The target is a transcriptional regulator of the HxlR family from Paraburkholderia, or possibly one domain of it.

Target sequence: MPRHGGSSPDAFSGACPSRLALARLGQKWTVLVMIALREKHLRFAEIRRRLDGVSDKMLSQTLRAMERDGLVERCVDDRHPARVEYGLTVLARTALPIVTELKQWAERSIDSIEASNHAYDQKTGRSTCQAVS

The starting design is an 82-residue minibinder: MFSRSDLSDLYAFALSDFFNEISRRKAANGGRMSEEGRAAVERDVREREKLYMRTLVGRGLATPDEVRKIMSDVYRNIVDDL

The predicted pose of the binder on its target:
Amino acid sequence: MPRHGGSSPDAFSGACPSRLALARLGQKWTVLVMIALREKHLRFAEIRRRLDGVSDKMLSQTLRAMERDGLVERCVDDRHPARVEYGLTVLARTALPIVTELKQWAERSIDSIEASNHAYDQKTGRSTCQAVS
Amino acid sequence: MFSRSDLSDLYAFALSDFFNEISRRKAANGGRMSEEGRAAVERDVREREKLYMRTLVGRGLATPDEVRKIMSDVYRNIVDDL
Repeated sequence: MPRHGGSSPDAFSGACPSRLALARLGQKWTVLVMIALREKHLRFAEIRRRLDGVSDKMLSQTLRAMERDGLVERCVDDRHPARVEYGLTVLARTALPIVTELKQWAERSIDSIEASNHAYDQKTGRSTCQAVS
Repeated sequence: MFSRSDLSDLYAFALSDFFNEISRRKAANGGRMSEEGRAAVERDVREREKLYMRTLVGRGLATPDEVRKIMSDVYRNIVDDL
């Protein structure tokens, strides 16, 4: 008997659940939370301070989604039950090199991206009147 | 007495609870918040504040102003989803 009876995951298939994993790891705050938690568990306020510009709503929703997906764990200290920390799971750590390289690529590439945007906008701004509003 | 970090953790916990409740109510109503659901969430916020006044302030773990600030901050962050 085969060890599993399904076909291999294929993110190019519209029905494949692996598309959800791609979509979730493509979200900016998920990537940044994973990187912020890379070295140790952090409390909510510590994560928030590292993620400049994140709202409390967005951070709360991101952490809950990551917890639901098994990427983040919430840790409560029995000796200090008001104290809650967040850390990466083993699953999330397997993705950490990938998201780290993505962040680094973005940092290296932003000047080139902005130059391309500028060049494109000058060409289409002259050519596309209907793009207004 | 709770530290500033403990109060921040309490805030984050309450915020997560209320977003979870809002999400459940929207899922049960076609993705939208009903008027009944909104009223229930607003009532639950007020009841959480009363609970913290009785349990945390009553035990000297937090001041009334600290509890009011936590719940005010929670409400400010959830109101656009109601």

The site on the target is rich in positive charge. Its helices supply residues such as Phe44, Asp56, Lys57 and Arg64, its strands Arg74 and Val84, and its loops Arg43 and the stretch from His80 to Arg83. The binder meets it mainly through helix 1.

All structures and outcomes here come from comparing computer predictions, and none is measured. Each round mutates the binder's best version so far, called the template.

Round 1 is F2Y/Y11Q. The binder's loop residue Phe2 rests on target Ala82, and its Tyr11, in helix 1, hydrogen-bonds to target Asp56. What is your call: keep, cut or indifferent?

Result: Cut; predicted binding worsens. The variant has no reliable placement on the target, so contacts cannot tell us which mutation is responsible.

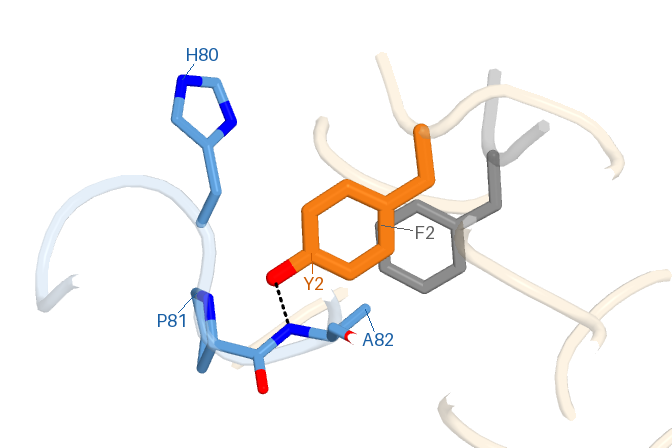
F2Y beside target His80, Pro81 and Ala82, with the old side chain gray, the new one orange and target residues blue. Here and below, any dashes link polar atoms that lie close in one sampled model; the description keeps to bonds found in a majority of the models.

Round 2, F13I, changes a helix 1 residue that lies against target Arg74. Does it cost us any binding?

Result: No, it gains predicted binding and becomes the template. Ile13 settles against target Val84, suggesting that a branched hydrocarbon on this nonpolar patch serves better than a ring against the arginine.

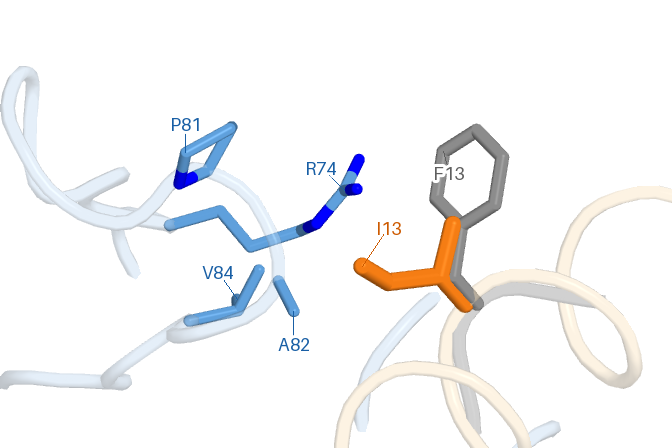
F13I among target Arg74, Pro81, Ala82 and Val84.

Round 3 is D6T/D9W, both in helix 1. Binder Asp6 forms salt bridges with target Arg43 and Arg83, while binder Asp9 pairs with Arg43 and hydrogen-bonds to the backbone of target Val84. True or false: the variant binds less tightly than the template?

Result: True, it is predicted to bind far less tightly, and no trustworthy pose emerges. Removing two negative charges beside arginines is a plausible cause, though the mutations cannot be separated.

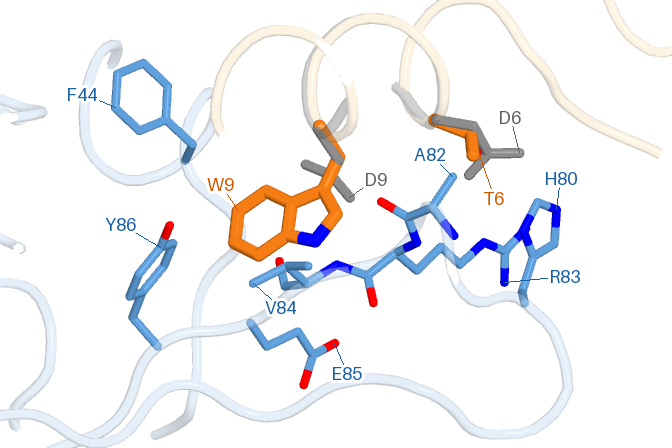
D6T/D9W laid onto the template's pose, near target Phe44, His80, Arg83 and Val84.

Round 4, S5V/L10F, alters two helix 1 residues that only graze target Arg43 and Ala82, respectively. Does it weaken the interaction?

Result: Yes, the modelled interaction weakens. The pose is too uncertain to show why, but lightly touching positions are evidently not always free to change.

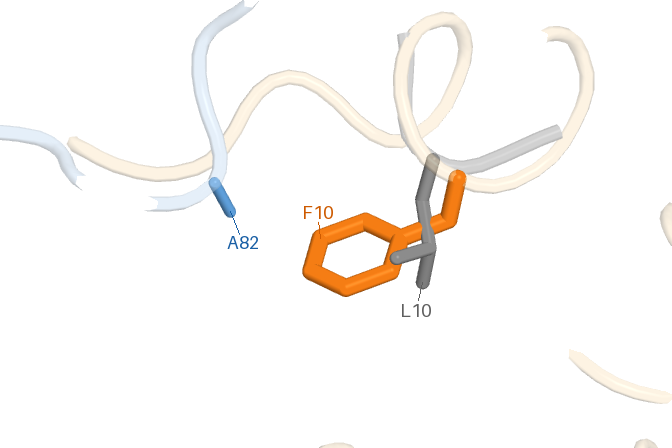
L10F next to target Ala82.

Round 5 is D9Y/A12V. In helix 1, Asp9 holds target Arg43 and the Val84 backbone, and Ala12 sits against target Phe44. Does this pair weaken binding?

Result: Yes, predicted binding falls sharply, with no dependable pose. Lost charge, crowding by larger side chains, or both could be responsible.

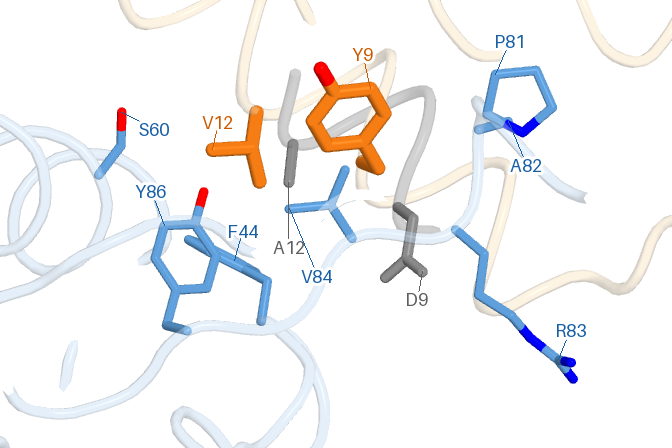
D9Y/A12V near target Phe44, Ser60, Arg83 and Val84.

Round 6, S16H, replaces a helix 1 serine that scarcely reaches target Ser60 and Arg64. In your view, does it make the binder stick better?

Result: Yes, predicted binding improves greatly, and this is the new template. His16 lies against target Arg64 and Arg74 and hydrogen-bonds to target Glu67, probably filling space that serine leaves empty. Binder Asp9, Ile13 and Phe19 also gain contacts, although binder Asn20 loses its packing against Arg64.

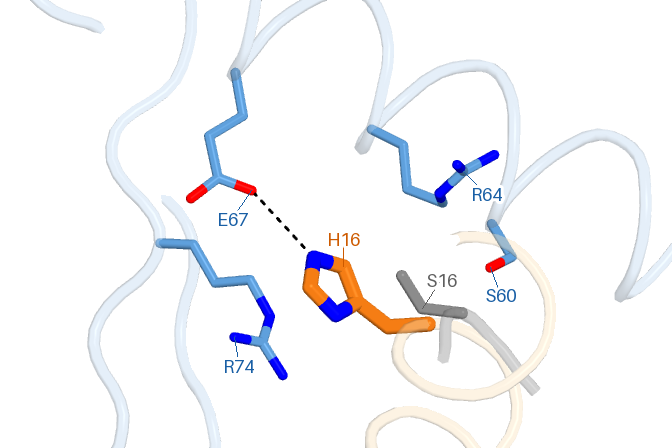
S16H among target Ser60, Arg64, Glu67 and Arg74.

Round 7, F19L, changes a helix 1 residue that spans target Lys57, Ser60, Gln61 and Arg64. Keep, cut or indifferent?

Result: Cut; computed binding worsens. Leu19 reaches only Lys57, and the hydrogen bonds to Arg64 from its backbone and from binder Ser23 are gone. The broad ring seems to cover this target helix in a way leucine cannot.

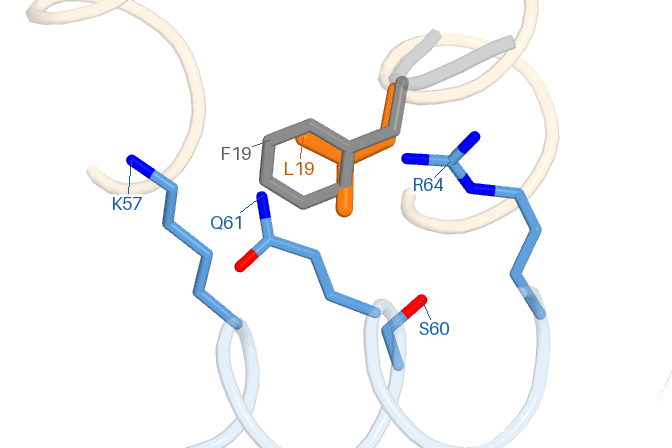
F19L facing target Lys57, Ser60, Gln61 and Arg64.

Round 8 is I13Q. Binder Ile13 now nestles against target Ala82 and Val84. Does the mutation cost anything?

Result: Yes, much predicted binding is lost. Gln13 hydrogen-bonds to target Arg74 but leaves the nonpolar patch, and binder Asp9 no longer packs against Val84. The new bond apparently cannot repay the lost packing.

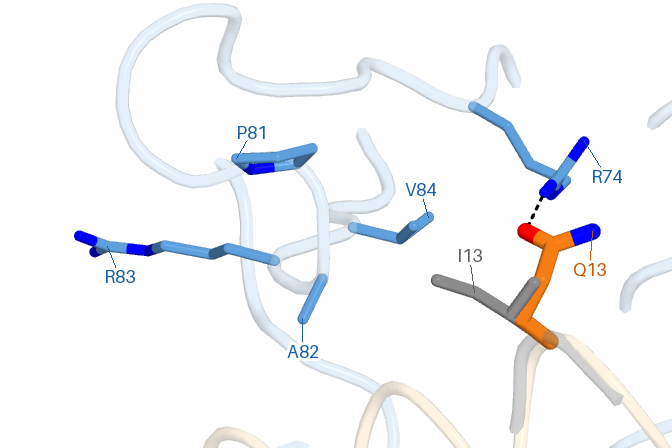
I13Q near target Arg74, Ala82 and Val84.

Round 9, D9R, reverses the charge of the binder aspartate that sits among target Arg43, Arg83 and Val84. True or false: this variant binds less tightly?

Result: True, far less tightly in the prediction, and it cannot be placed with confidence. This single mutation shows that position 9 matters in itself, probably because arginine forfeits the salt bridge and repels the target's arginines.

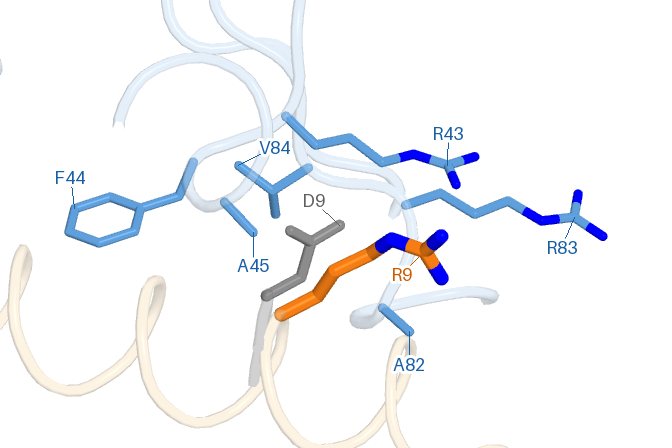
D9R near target Arg43, Phe44, Arg83 and Val84.

Round 10 is S5D/Y11K. In helix 1, Ser5 just brushes target Arg43, and Tyr11 touches and hydrogen-bonds to target Asp56. Does the pair weaken the interaction?

Result: No, the modelled interaction tightens, and both mutations join the template. Asp5 touches target Ala45 and forms a salt bridge with target Arg49, while Lys11 forms one with Asp56. Binder Asp9 adds a hydrogen bond to the Ala45 backbone. Complementary charges likely help, but neither mutation can be credited alone.

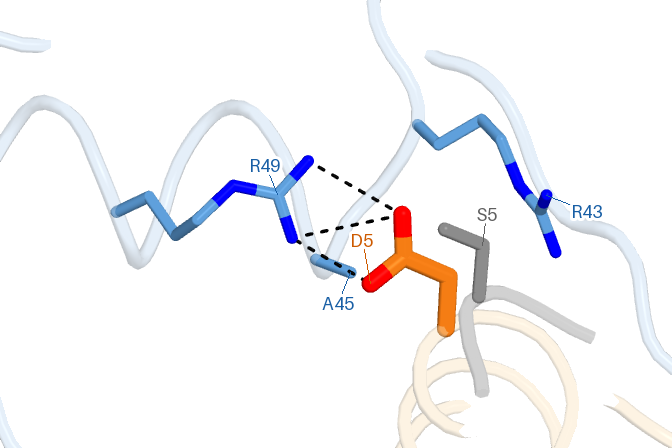
S5D beside target Arg43, Ala45 and Arg49.

Round 11, D80E, lengthens an acidic side chain in binder helix 3 that hardly reaches target Lys57. Does it weaken binding?

Result: No, predicted binding looks unaffected, and the template keeps Asp80. Glu80 forms a salt bridge with Lys57, which may add little because binder Asp81 already pairs with that lysine.

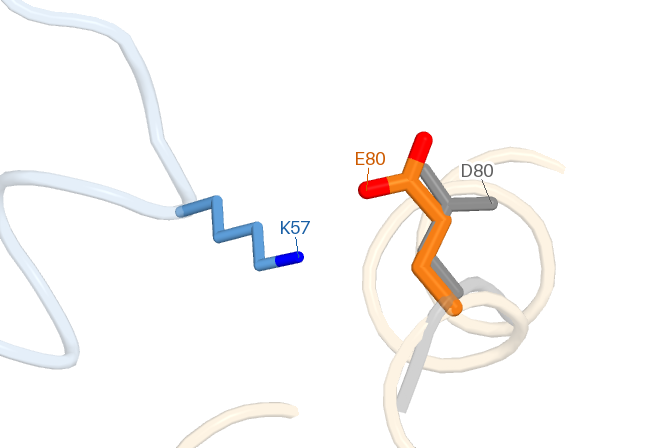
D80E beside target Lys57.

Round 12, I13D, puts an acid where the binder's isoleucine meets target Ala82 and Val84. Does the binder stick better?

Result: No, predicted binding is worse. Asp13 forms a salt bridge with target Arg74 and still touches Val84, but binder Asp9 loses its contacts with target Arg83 and Val84. As with glutamine, a polar side chain here seems to disturb the neighbouring fit.

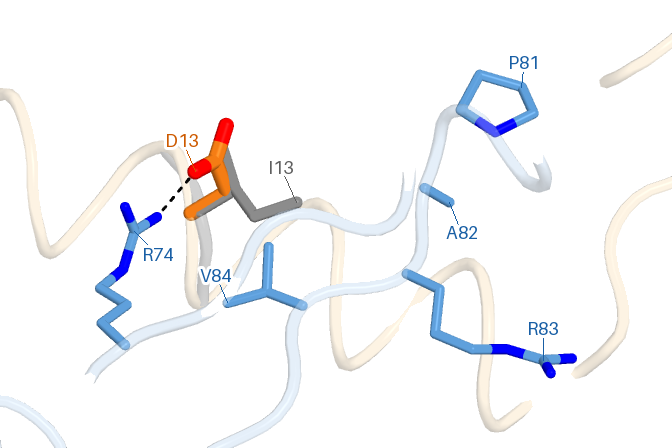
I13D near target Arg74, Ala82, Arg83 and Val84.

Round 13 is D6V. Binder Asp6 now pairs with target Arg43 and leans on target His80. Would you keep it, cut it or call it indifferent?

Result: Cut; computed binding worsens. Val6 touches target Pro81 instead, and binder Phe2 loses target His80 and Ala82. Contacts gained by binder Asp5 and Asn77 apparently do not make up for this and the missing salt bridge.

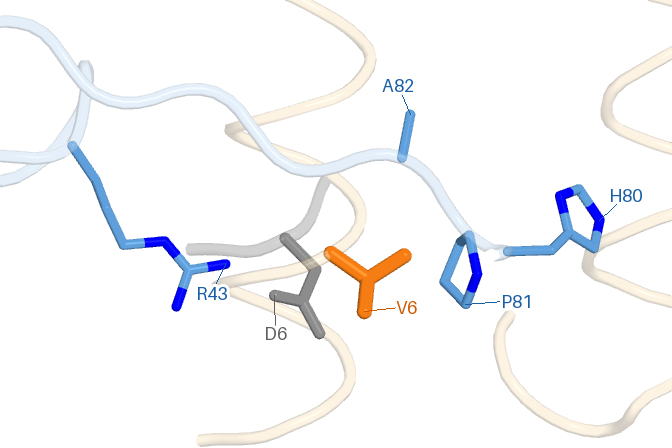
D6V among target Arg43, His80, Pro81 and Ala82.

Round 14 is L15V/F19Q. In helix 1, Leu15 rests on target Asp56 and Ser60, and Phe19 on target Lys57, Gln61 and Arg64. Is there a cost in binding?

Result: Yes, predicted binding drops. Val15 only skims Ser60, Gln19 retains only Arg64, and binder His16 loses that arginine. Helix 3 gains links to Lys57, but thinner packing along helix 1 likely outweighs them. Each mutation's share is unknown.

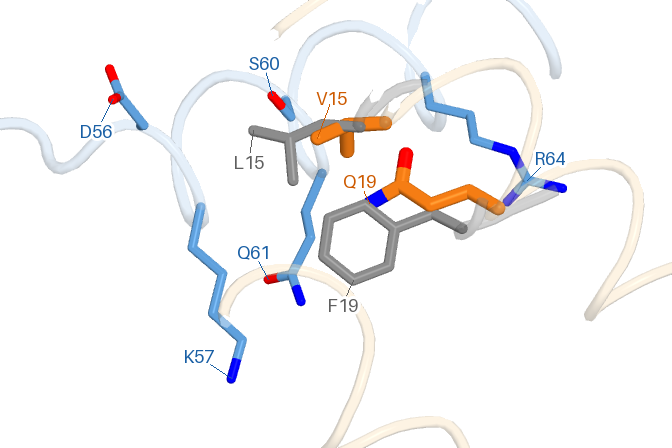
L15V/F19Q facing target Asp56, Lys57, Ser60, Gln61 and Arg64.

Round 15, H16N, replaces the binder histidine that touches target Arg64 and Arg74 and hydrogen-bonds to target Glu67. True or false: the variant binds less tightly?

Result: False; predicted binding is roughly equal, and His16 stays in the template. Asn16 touches both arginines without the Glu67 bond, which suggests that the packing matters more than that bond.

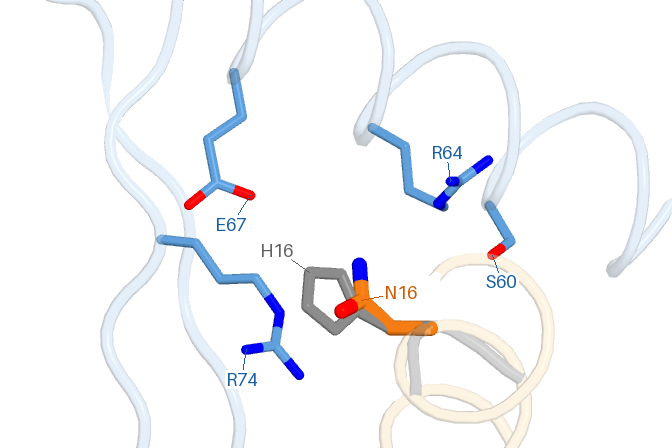
H16N among target Ser60, Arg64, Glu67 and Arg74.

Round 16, H16E, puts an acid at the same position, among target Arg64, Arg74 and Glu67. Does it weaken the interaction?

Result: Yes, the modelled interaction weakens greatly. Glu16 touches both arginines and forms a salt bridge with Arg74, but it sits close to Glu67, and binder Asp9 loses target Arg83. Since neutral asparagine is tolerated, repulsion from Glu67 is the likely cause.

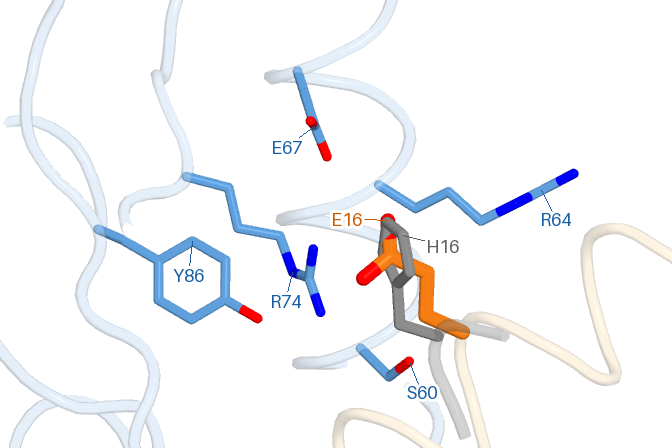
H16E among target Ser60, Arg64, Glu67, Arg74 and Tyr86.

Round 17 is D9I/N77Y. Binder Asp9 pairs with target Arg43 and bonds to the backbone of target Ala45 and Val84, while Asn77, in binder helix 3, touches target Lys57. Does this pair make the binder stick better?

Result: No, predicted binding is far worse, with no reliable pose. This agrees with the other variants lacking Asp9, though N77Y may contribute.

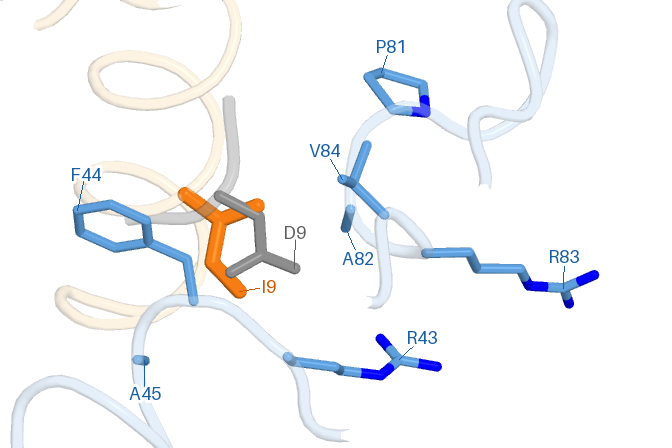
D9I near target Arg43, Ala45, Arg83 and Val84.

The best design is the template from round 10, which carries S5D/Y11K/F13I/S16H. Its interface is confidently modelled, and it is predicted to bind far better than the start.

Final sequence: MFSRDDLSDLKAIALHDFFNEISRRKAANGGRMSEEGRAAVERDVREREKLYMRTLVGRGLATPDEVRKIMSDVYRNIVDDL

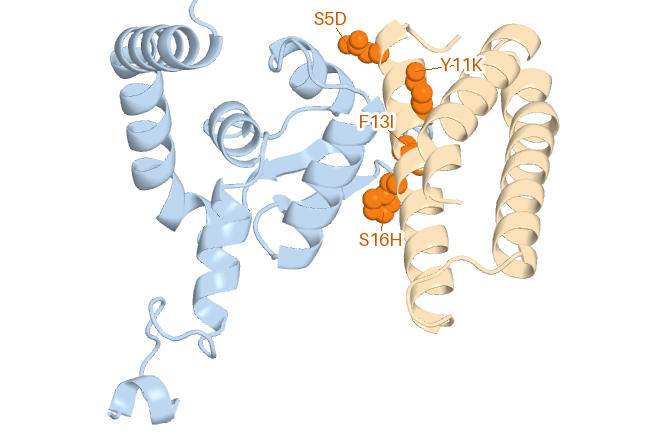
The whole final complex, with the target pale blue, the binder pale orange and the side chains that differ from the start as orange spheres.

Against this target, the predictions favor a binder whose helix 1 begins with acids. Asp9 appears central, joining target Arg43 to the backbone of target Ala45 and Val84, and every variant without it fares far worse. Binder Asp6 also pairs with Arg43. Asp5 and Lys11 are favored as a pair, opposite target Arg49 and Asp56.

Farther along the helix, the predictions favor packing: nonpolar isoleucine at 13 against target Ala82 and Val84, histidine or asparagine at 16 against target Arg64 and Arg74, and phenylalanine at 19 across target Lys57, Gln61 and Arg64. Binder Ala12, Leu15 and the helix 3 contacts with Lys57 add to the interface, though their separate worth is not established.

The predictions argue against replacing Asp9, putting valine at 6, making 13 polar, placing an acid at 16 or giving up the ring at 19. Even on this positively charged site, an added salt bridge is no sure gain, especially when the new acid displaces packing or lands beside another acid.